# Fitting a minibinder to an arginine-bordered surface of shikimate kinase

A protein surface that sets nonpolar side chains beside charged ones poses a chemical problem: a partner must shield the former from water without leaving the latter buried and unpaired. The site examined here, on a shikimate kinase from an unclassified member of the Chloroflexota, presented this mixture, with tyrosine, valine, methionine and isoleucine bordered by arginines. Nothing was measured experimentally; all structures and effects on binding were computed.

Target sequence: MRQPTPDPGAPPAAPLIAIVGVCAAGKTTLAAGLRSRGYHARDILQEHSYVPAMWQRITRPDVLVYLDASLAAVRQRRRDPEFPRDLYEQELARLRHAREHCHLYIHTDALTPAEVLAAALDGLARQGVMPGGR

Starting minibinder, 91 residues: SEYEEEGMEAVEEFAKQPGLTDYVEALKKVHREFLEAVAADVSVLNTAEATVARLMKKYGLDKLSPESQGQALEFLTALGVETARSMLDAQ

Predicted starting complex, target first:
């Protein structure tokens, strides 16, 4: 038992949504889109963490959204056709724990940012996660 | 705080890598001072990588190999931002 339950007379705290994924997967755009819809969302830099479970230990989100993108998509979105495969694979390794434990997985290669947001909203609704108080 | 303690444990785990074991205390000093800088001025989060790089030089981490410096910069920046944001949310 780490924390007491909230006061039952107070509005419930908005669930924290964390977004992880390789570079250029669209984390920042999705986070902004979810915030505009009233969700408590943030992107985090798990792909730069040499501690696999850092997202769970530090951010402790109620929902983890994992955005996947192929190396080809990363190269296209960054406009960097020489983006290194070994760097991409290092990012995937740092994300492995998050991928194994995420609540929502979205493969973004064939999706526009609006379609990624729609998929995230649909997945959050299936998880029973509602936007915070407006 | 609990978030600071979790962050220090993450530094200890990171420092187990070859070439970093003798630098665990320097790595912790960078992390602590980064959190103090954000507490004094939240806009530090907008320049987090540069702030961490400056603190790494202050505490002698610029003497690491270029590869280890790059790894430490990435790790300490990610950890610092994530920890600071969690602490701010808990307020």
């Amino acid at each position: 038992m780490r924390q007491p339950t909230p006061d039952p007379g107070a509005p419930p705290a908005a669930p924290l949504i964390a977004i992880v994924g390789v570079c250029a997967a669209g984390k920042t755009t999705l986070a902004a889109g979810l915030r505009s819809r009233g969700y408590h969302a943030r992107d985090i830099l798990q792909e730069h963490s040499y501690v696999p479970a850092m997202w769970q230990r530090i951010t402790r989100p109620d929902v983890l959204v994992y955005l996947d993108a192929s190396l080809a998509a990363v190269r296209q979105r960054r406009r960097d056709p020489e983006f290194p495969r070994d760097l991409y694979e290092q990012e995937l390794a740092r994300l492995r724990h998050a991928r194994e434990h995420c609540h929502l997985y979205i493969h973004t290669d064939a999706l526009t940012p609006a379609e990624v947001l729609a998929a995230a909203l649909d997945g959050l609704a299936r998880q029973g996660v509602m936007p915070g108080g407006r | 705080s609990e978030y600071e303690e979790e962050g220090m444990e993450a530094v200890e785990e990171f420092a187990k890598q070859p070439g970093l074991t003798d630098y665990v205390e320097a790595l912790k000093k960078v992390h602590r001072e980064f959190l103090e800088a954000v507490a004094a001025d939240v806009s530090v989060l907008n320049t987090a990588e540069a702030t961490v790089a400056r603190l790494m030089k202050k505490y002698g981490l610029d003497k690491l190999s270029p590869e280890s410096q790059g790894q430490a910069l990435e790790f300490l920046t990610a950890l610092g931002v994530e920890t600071a944001r969690s602490m701010l949310d808990a307020q």

The binder met the target through helices 1 and 4. Its Phe14, Gln71 and Phe75 lay against target Tyr50, while its Leu79 and Glu82 covered target Met54 and Ile58. Acidic binder residues paired with target Arg42, Arg57, Arg60 and Arg94. A script chose the mutations, all in the binder, and each variant was built from and compared with the best design so far.

## Glu6→Asp

Following Glu6→Asp, the complex showed impaired predicted binding, and the mutation was discarded. Glu6, in helix 1, had formed a salt bridge with target Arg57; the shorter aspartate paired with target Arg60 instead. Binder Glu13 also lost its bridge to Arg57, so the cost may have come from this wider rearrangement of charge pairs.

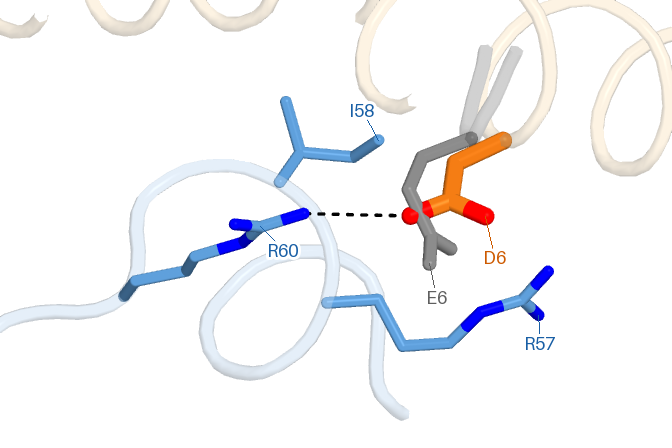
Glu6→Asp beside target Arg57, Ile58 and Arg60, with the old side chain gray, the new one orange and target residues blue. Here and below, any dashes link polar atoms that lie close in one sampled model; the text counts only contacts that most of the models share.

## Glu13→Trp and Leu79→Ile

With Glu13→Trp and Leu79→Ile in place, the target was predicted to be engaged far worse, and neither was kept. In helix 1, tryptophan spread across target Tyr50, Val51 and Pro52 but gave up the glutamate's salt bridge to Arg57. In helix 4, isoleucine preserved the contacts with target Met54 and Ile58. Either the lost charge or a β-branched residue within a helix could have been responsible.

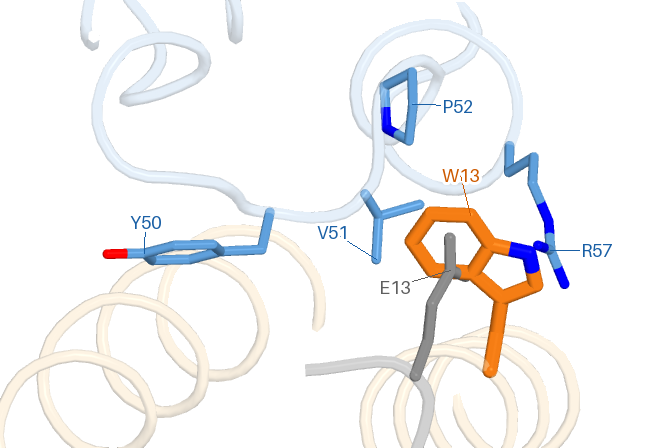
Glu13→Trp with target Tyr50, Val51, Pro52 and Arg57.

## Glu2→Ser and Ser86→Ala

Introducing Glu2→Ser and Ser86→Ala produced no appreciable shift in computed binding, so the starting design stood. Position 2 lost its salt bridge to target Arg60, and position 86, in helix 4, exchanged a hydrogen bond to the backbone of target Ile58 for packing against that residue. Neither polar contact appeared essential.

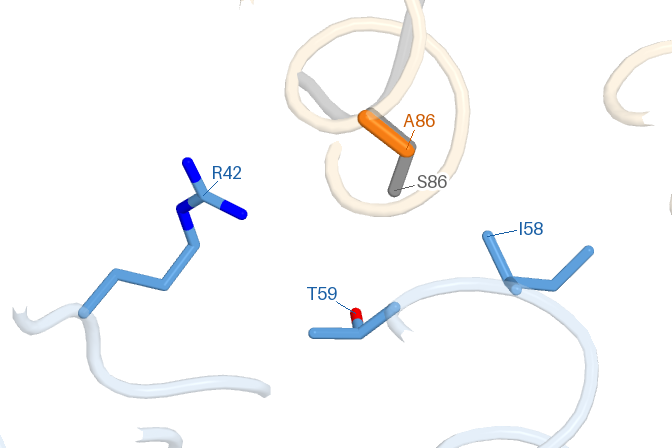
Ser86→Ala with target Arg42, Ile58 and Thr59.

## Tyr3→Asp and Phe75→Trp

The predicted effect of Tyr3→Asp with Phe75→Trp was strongly unfavorable, and both were dropped. Tyr3 had rested against target Arg60, and Phe75, in helix 4, against target Tyr50 and Val51. The variant could not be placed reliably on the target, leaving its contacts unknown. The larger indole may have fitted poorly, although its effect was not isolated.

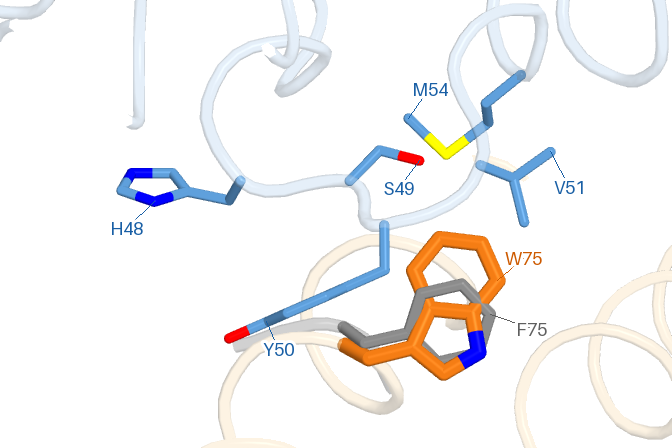
Phe75→Trp with target His48, Ser49, Tyr50, Val51 and Met54.

## Glu6→Leu and Gln71→Glu

After Glu6→Leu and Gln71→Glu, modelled binding was severely impaired, and the pair was rejected. Leucine touched target Ile58 in place of the salt bridge to Arg57. Position 71, in helix 4, remained against target Tyr50 but now carried a charge, which may have been costly to shield from water. Binder Ser86 also moved its hydrogen bond from target Ile58 to Arg42.

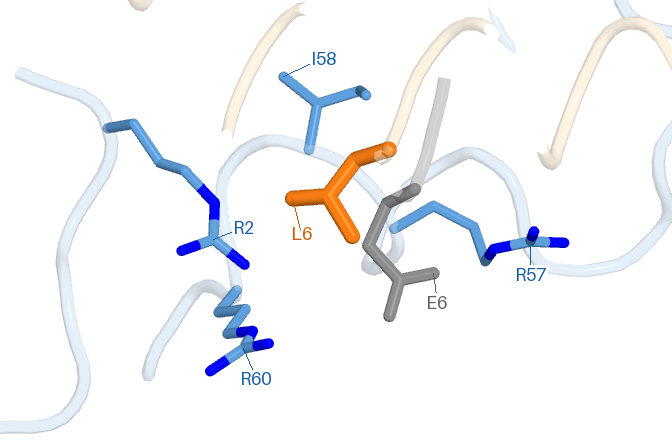
Glu6→Leu with target Arg57, Ile58 and Arg60.

## Ala10→Phe and Leu79→Tyr

Carrying Ala10→Phe and Leu79→Tyr, the binder was expected to engage the target far worse than the best design so far, which was retained. Ala10, in helix 1, had only grazed target Val51 and Arg57; phenylalanine packed against both and Ile58. Tyr79 kept target Ile58 but lost Met54, and binder Glu2 and Glu6 lost their salt bridges. Together, the aromatic rings may have crowded the interface.

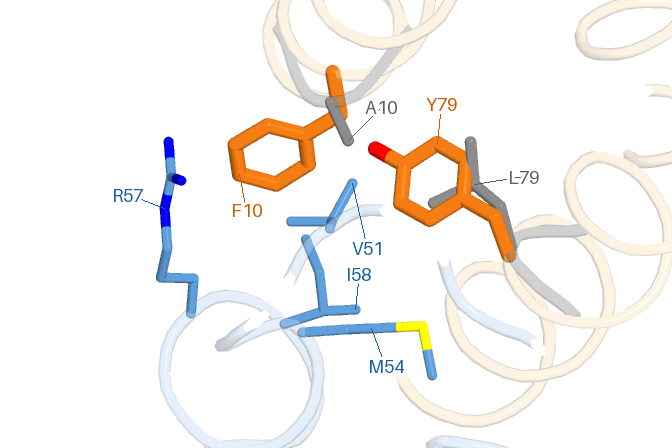
Ala10→Phe and Leu79→Tyr with target Val51, Met54, Arg57 and Ile58.

## Ala40→Lys

Introducing Ala40→Lys left predicted binding essentially where it was, and the mutation was not adopted. Neither side chain at this helix 2 position made lasting contact with the target, so the added charge had no evident partner there.

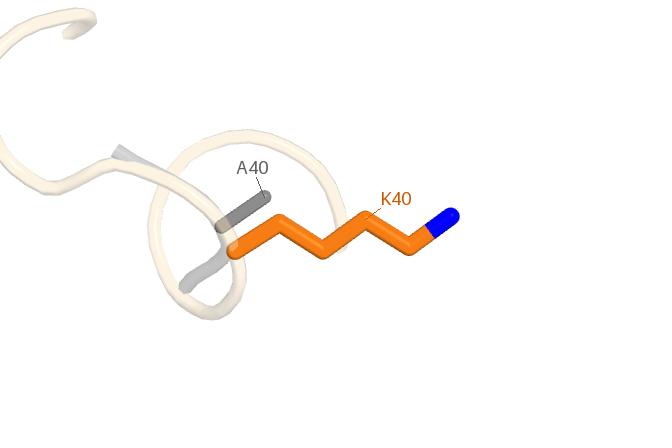
Ala40→Lys, with no target residue near enough to be drawn.

## Phe75→Tyr

Phe75→Tyr was strongly unfavorable for computed binding and was discarded. The ring still met target Tyr50 and Val51 and now reached Ser49, but binder Leu79 lost contact with target Met54. Since only a hydroxyl had been added, the likely explanation was that this site accommodated extra length or polarity poorly.

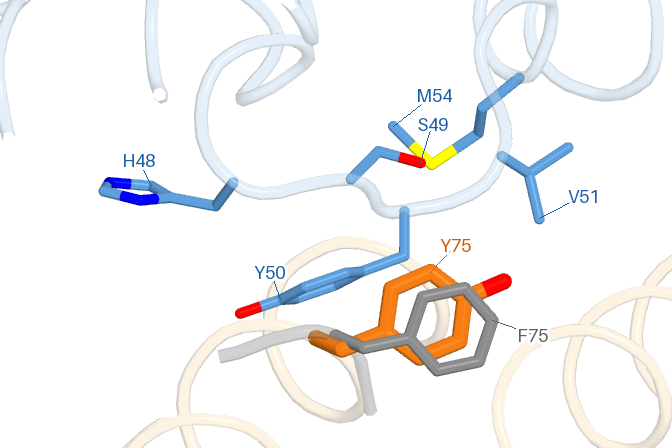
Phe75→Tyr with target His48, Ser49, Tyr50, Val51 and Met54.

## Glu2→Ser

Following Glu2→Ser alone, the complex showed practically unchanged predicted binding, and glutamate was kept. Serine only brushed target Arg60, with which glutamate had formed a salt bridge. Charge pairs near a chain end are often well hydrated, which could explain why this one contributed little.

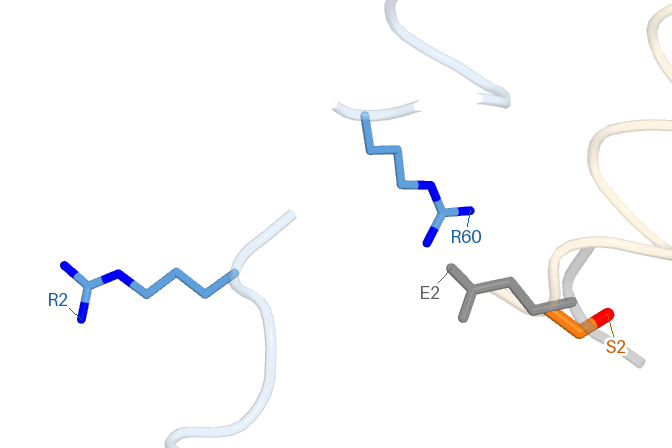
Glu2→Ser with target Arg2 and Arg60.

## Glu82→Leu

With Glu82→Leu in place, predicted engagement was far worse, and the variant was set aside. From helix 4, Glu82 had packed against target Ile44, Met54, Ile58 and Thr59 while hydrogen bonding to the side chain and backbone of Thr59. No dependable arrangement of the complex emerged with leucine. The position probably needed glutamate's reach or polar tip, despite its largely nonpolar neighbors.

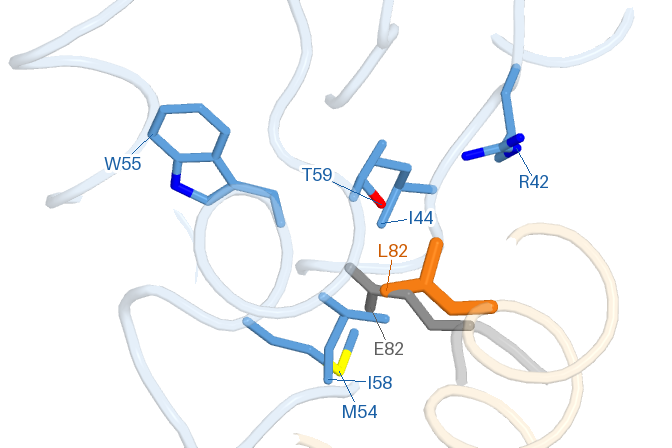
Glu82→Leu with target Ile44, Met54, Trp55, Ile58 and Thr59.

## Glu2→Leu and Phe14→Val

Introducing Glu2→Leu and Phe14→Val brought a steep decline in modelled binding, and neither was retained. These helix 1 residues had contacted target Arg60 and Tyr50, respectively; the variant's placement was too uncertain to assign new contacts. Because position 2 had tolerated serine, losing the aromatic ring against Tyr50 was the more plausible cause, though unproven.

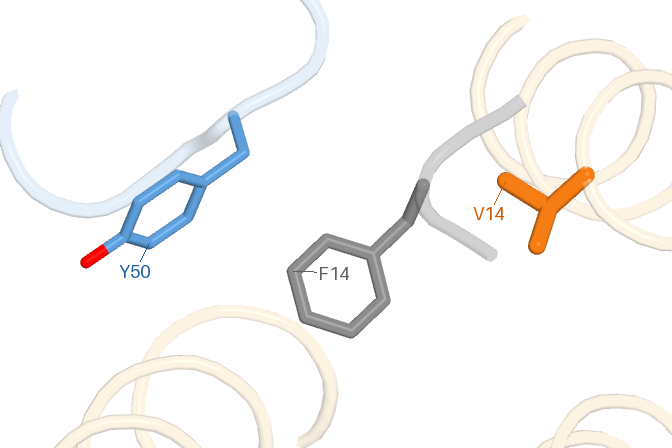
Phe14→Val beside target Tyr50, with the variant superimposed on the earlier design's pose.

## Ala10→Leu and Gln17→Met

The predicted effect of Ala10→Leu with Gln17→Met was favorable, and this variant became the best design so far. Where alanine had scarcely reached the target, Leu10 packed against its Val51, Met54, Arg57 and Ile58. In the loop after helix 1, Met17 settled against target Tyr50, which glutamine had only skimmed. Binder Ser86 lost its backbone hydrogen bond to target Ile58. Greater nonpolar burial probably explained the gain, but neither mutation could be credited separately.

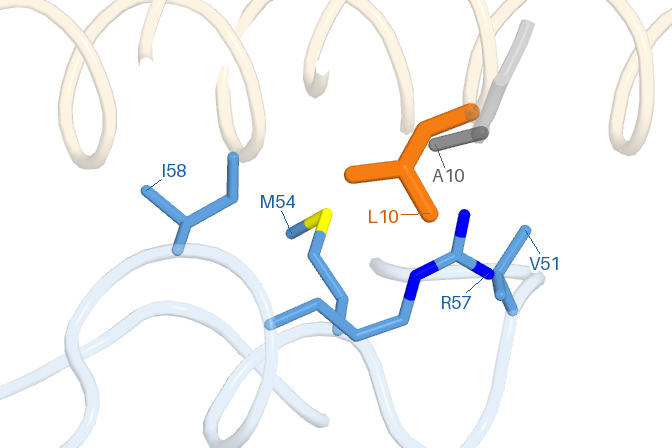
Ala10→Leu with target Val51, Met54, Arg57 and Ile58.

## Arg54→Lys

Following Arg54→Lys, the complex showed improved predicted binding, and the mutation was carried forward. Neither residue at this position in binder helix 3 contacted the target steadily. Elsewhere, binder Tyr3 and Phe75 gained packing against target Arg60 and Ser49, respectively, and binder Glu82 exchanged its hydrogen bonds to target Thr59 for one to the Leu45 backbone. These indirect shifts did not clearly explain the improvement.

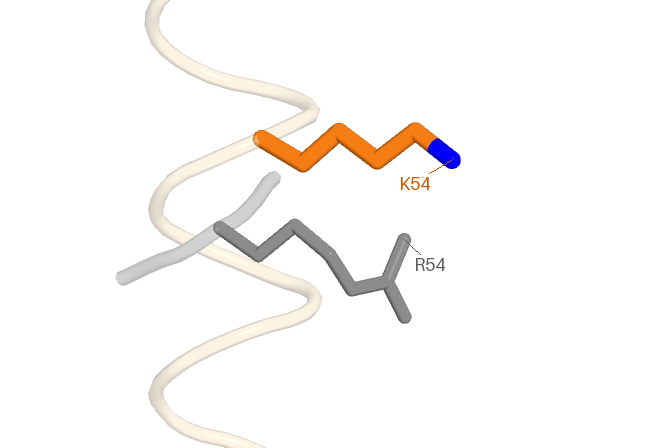
Binder Arg54→Lys, with no target residue near enough to be drawn.

## Leu10→His and Glu74→Asn

With Leu10→His and Glu74→Asn in place, modelled engagement was far worse than for the best design so far, and both were rejected. Histidine lost leucine's contact with target Met54. In helix 4, Asn74 still touched target His48 but lacked glutamate's hydrogen bonds to His48 and Tyr50 and its salt bridge to Arg94. The nonpolar loss, the polar losses or both could have accounted for the decline.

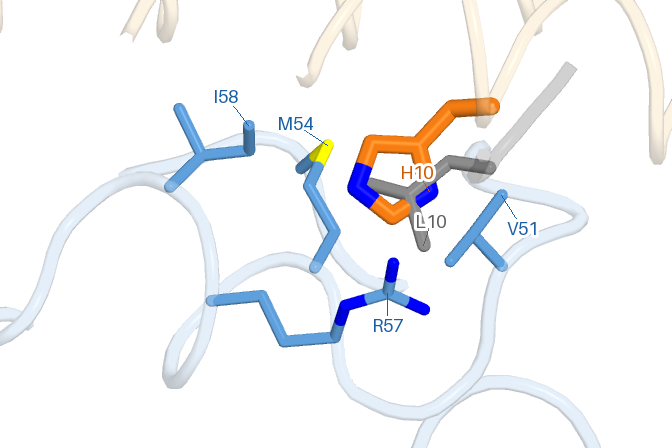
Leu10→His with target Val51, Met54, Arg57 and Ile58.

## Gln71→Leu

Introducing Gln71→Leu gave a decline in predicted binding, so glutamine stayed. Both side chains lay against target Tyr50, although binder Phe75 lost its contact with target Ser49. The contacts offered little explanation, but a neutral amide may have suited this position better than a branched hydrocarbon.

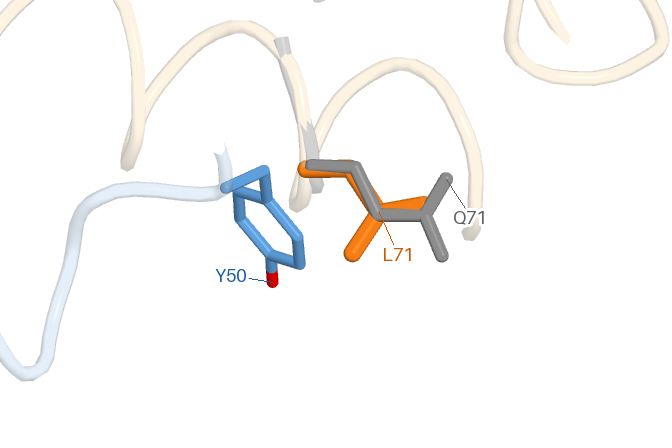
Gln71→Leu with target Tyr50.

## Glu6→Thr

Glu6→Thr was approximately neutral for computed binding and was not adopted. Threonine maintained packing against target Arg57 and Ile58 without the salt bridge to Arg57. That bridge therefore seemed dispensable, at least in a binder containing Leu10 and retaining Glu9 and Glu13 as partners for the arginine.

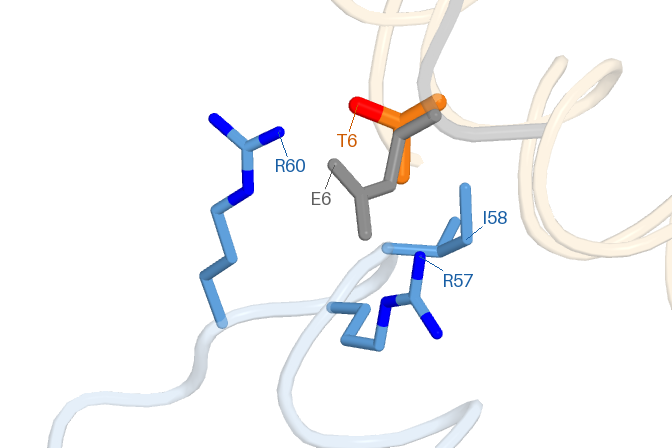
Glu6→Thr with target Arg57, Ile58 and Arg60.

## Glu13→Arg

After Glu13→Arg, the complex showed impaired binding in the prediction, and the mutation was dropped. Packing against target Val51 persisted, but a positive charge now stood near target Arg57, where there had been a salt bridge. Binder Glu74 also lost its hydrogen bond to target His48. Together with the earlier tryptophan variant, this suggested a preference for an acid at position 13.

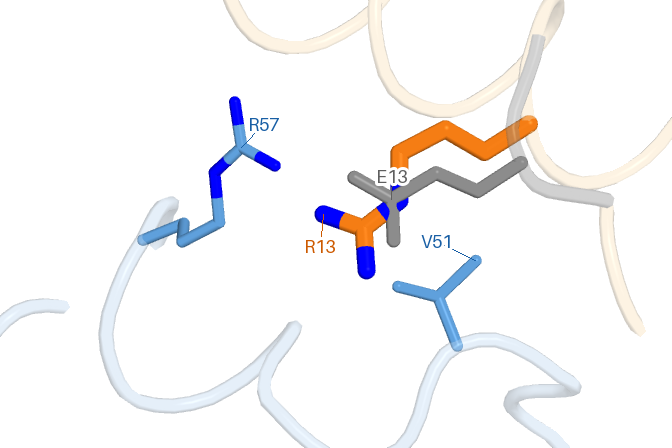
Glu13→Arg with target Val51 and Arg57.

## Gln71→Trp and Ser86→Tyr

With Gln71→Trp and Ser86→Tyr, the target was predicted to be engaged far worse, and neither was kept. Trp71 remained against target Tyr50. Ser86, which in the best design so far again hydrogen bonded to the backbone of target Ile58, gave way to a tyrosine resting on target Thr59. Binder Glu74 lost its hold on target His48, suggesting that one or both bulky rings had disturbed the seating of helix 4.

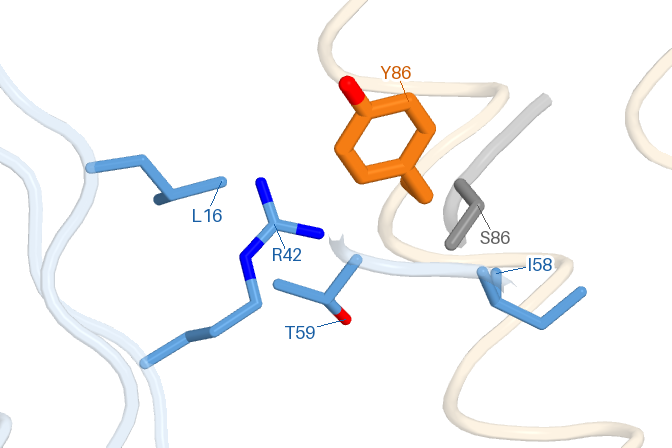
Ser86→Tyr with target Leu16, Arg42, Ile58 and Thr59.

## His31→Phe and Arg85→Tyr

The computed effect of His31→Phe with Arg85→Tyr was favorable, and both were retained. Position 31, in helix 2, had no persistent target contact before or after. In helix 4, Tyr85 preserved packing against target Arg42 while removing the like charge beside it, and binder Glu82 recovered its hydrogen bonds to target Thr59. Relief of repulsion was a plausible cause, although an effect of Phe31 on the binder's fold could not be excluded.

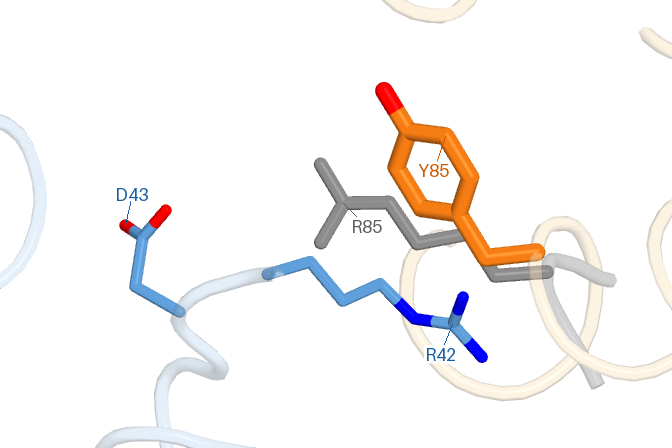
Arg85→Tyr with target Arg42 and Asp43.

## The resulting design and the preferences of the site

The best design overall combined Ala10→Leu, Gln17→Met, His31→Phe, Arg54→Lys and Arg85→Tyr. It was predicted to bind far better than the starting design, and its interface was modelled with confidence.

Final sequence: SEYEEEGMELVEEFAKMPGLTDYVEALKKVFREFLEAVAADVSVLNTAEATVAKLMKKYGLDKLSPESQGQALEFLTALGVETAYSMLDAQ

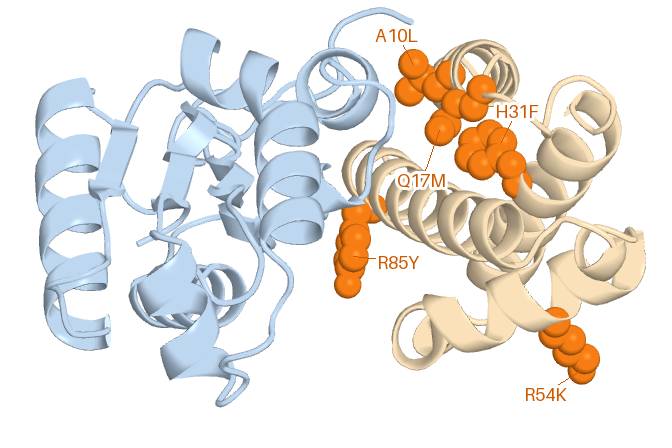
The final complex, with the target pale blue, the binder pale orange and side chains that differ from the start as orange spheres.

The predictions favored a closely fitted nonpolar center: binder Leu10 and Leu79 over target Met54 and Ile58, and binder Phe14, Met17 and Phe75 around target Tyr50, with a neutral glutamine at position 71. Around this center they favored glutamates at binder positions 13, 74 and 82, facing target Arg57, Arg94 and Thr59, respectively, and an uncharged tyrosine at position 85 beside target Arg42. The evidence was most direct for positions 13, 71, 75 and 82, which were mutated singly; the other preferences rested on paired mutations.

Binder position 2 tolerated serine, and position 6 tolerated threonine, although aspartate there fared worse. The predictions argued against placing positive charge beside the target's arginines, replacing Gln71 or Glu82 with leucine, and enlarging Phe75 even by a hydroxyl. Less conclusively, they also disfavored large aromatic side chains at binder positions 10, 13, 71, 79 and 86.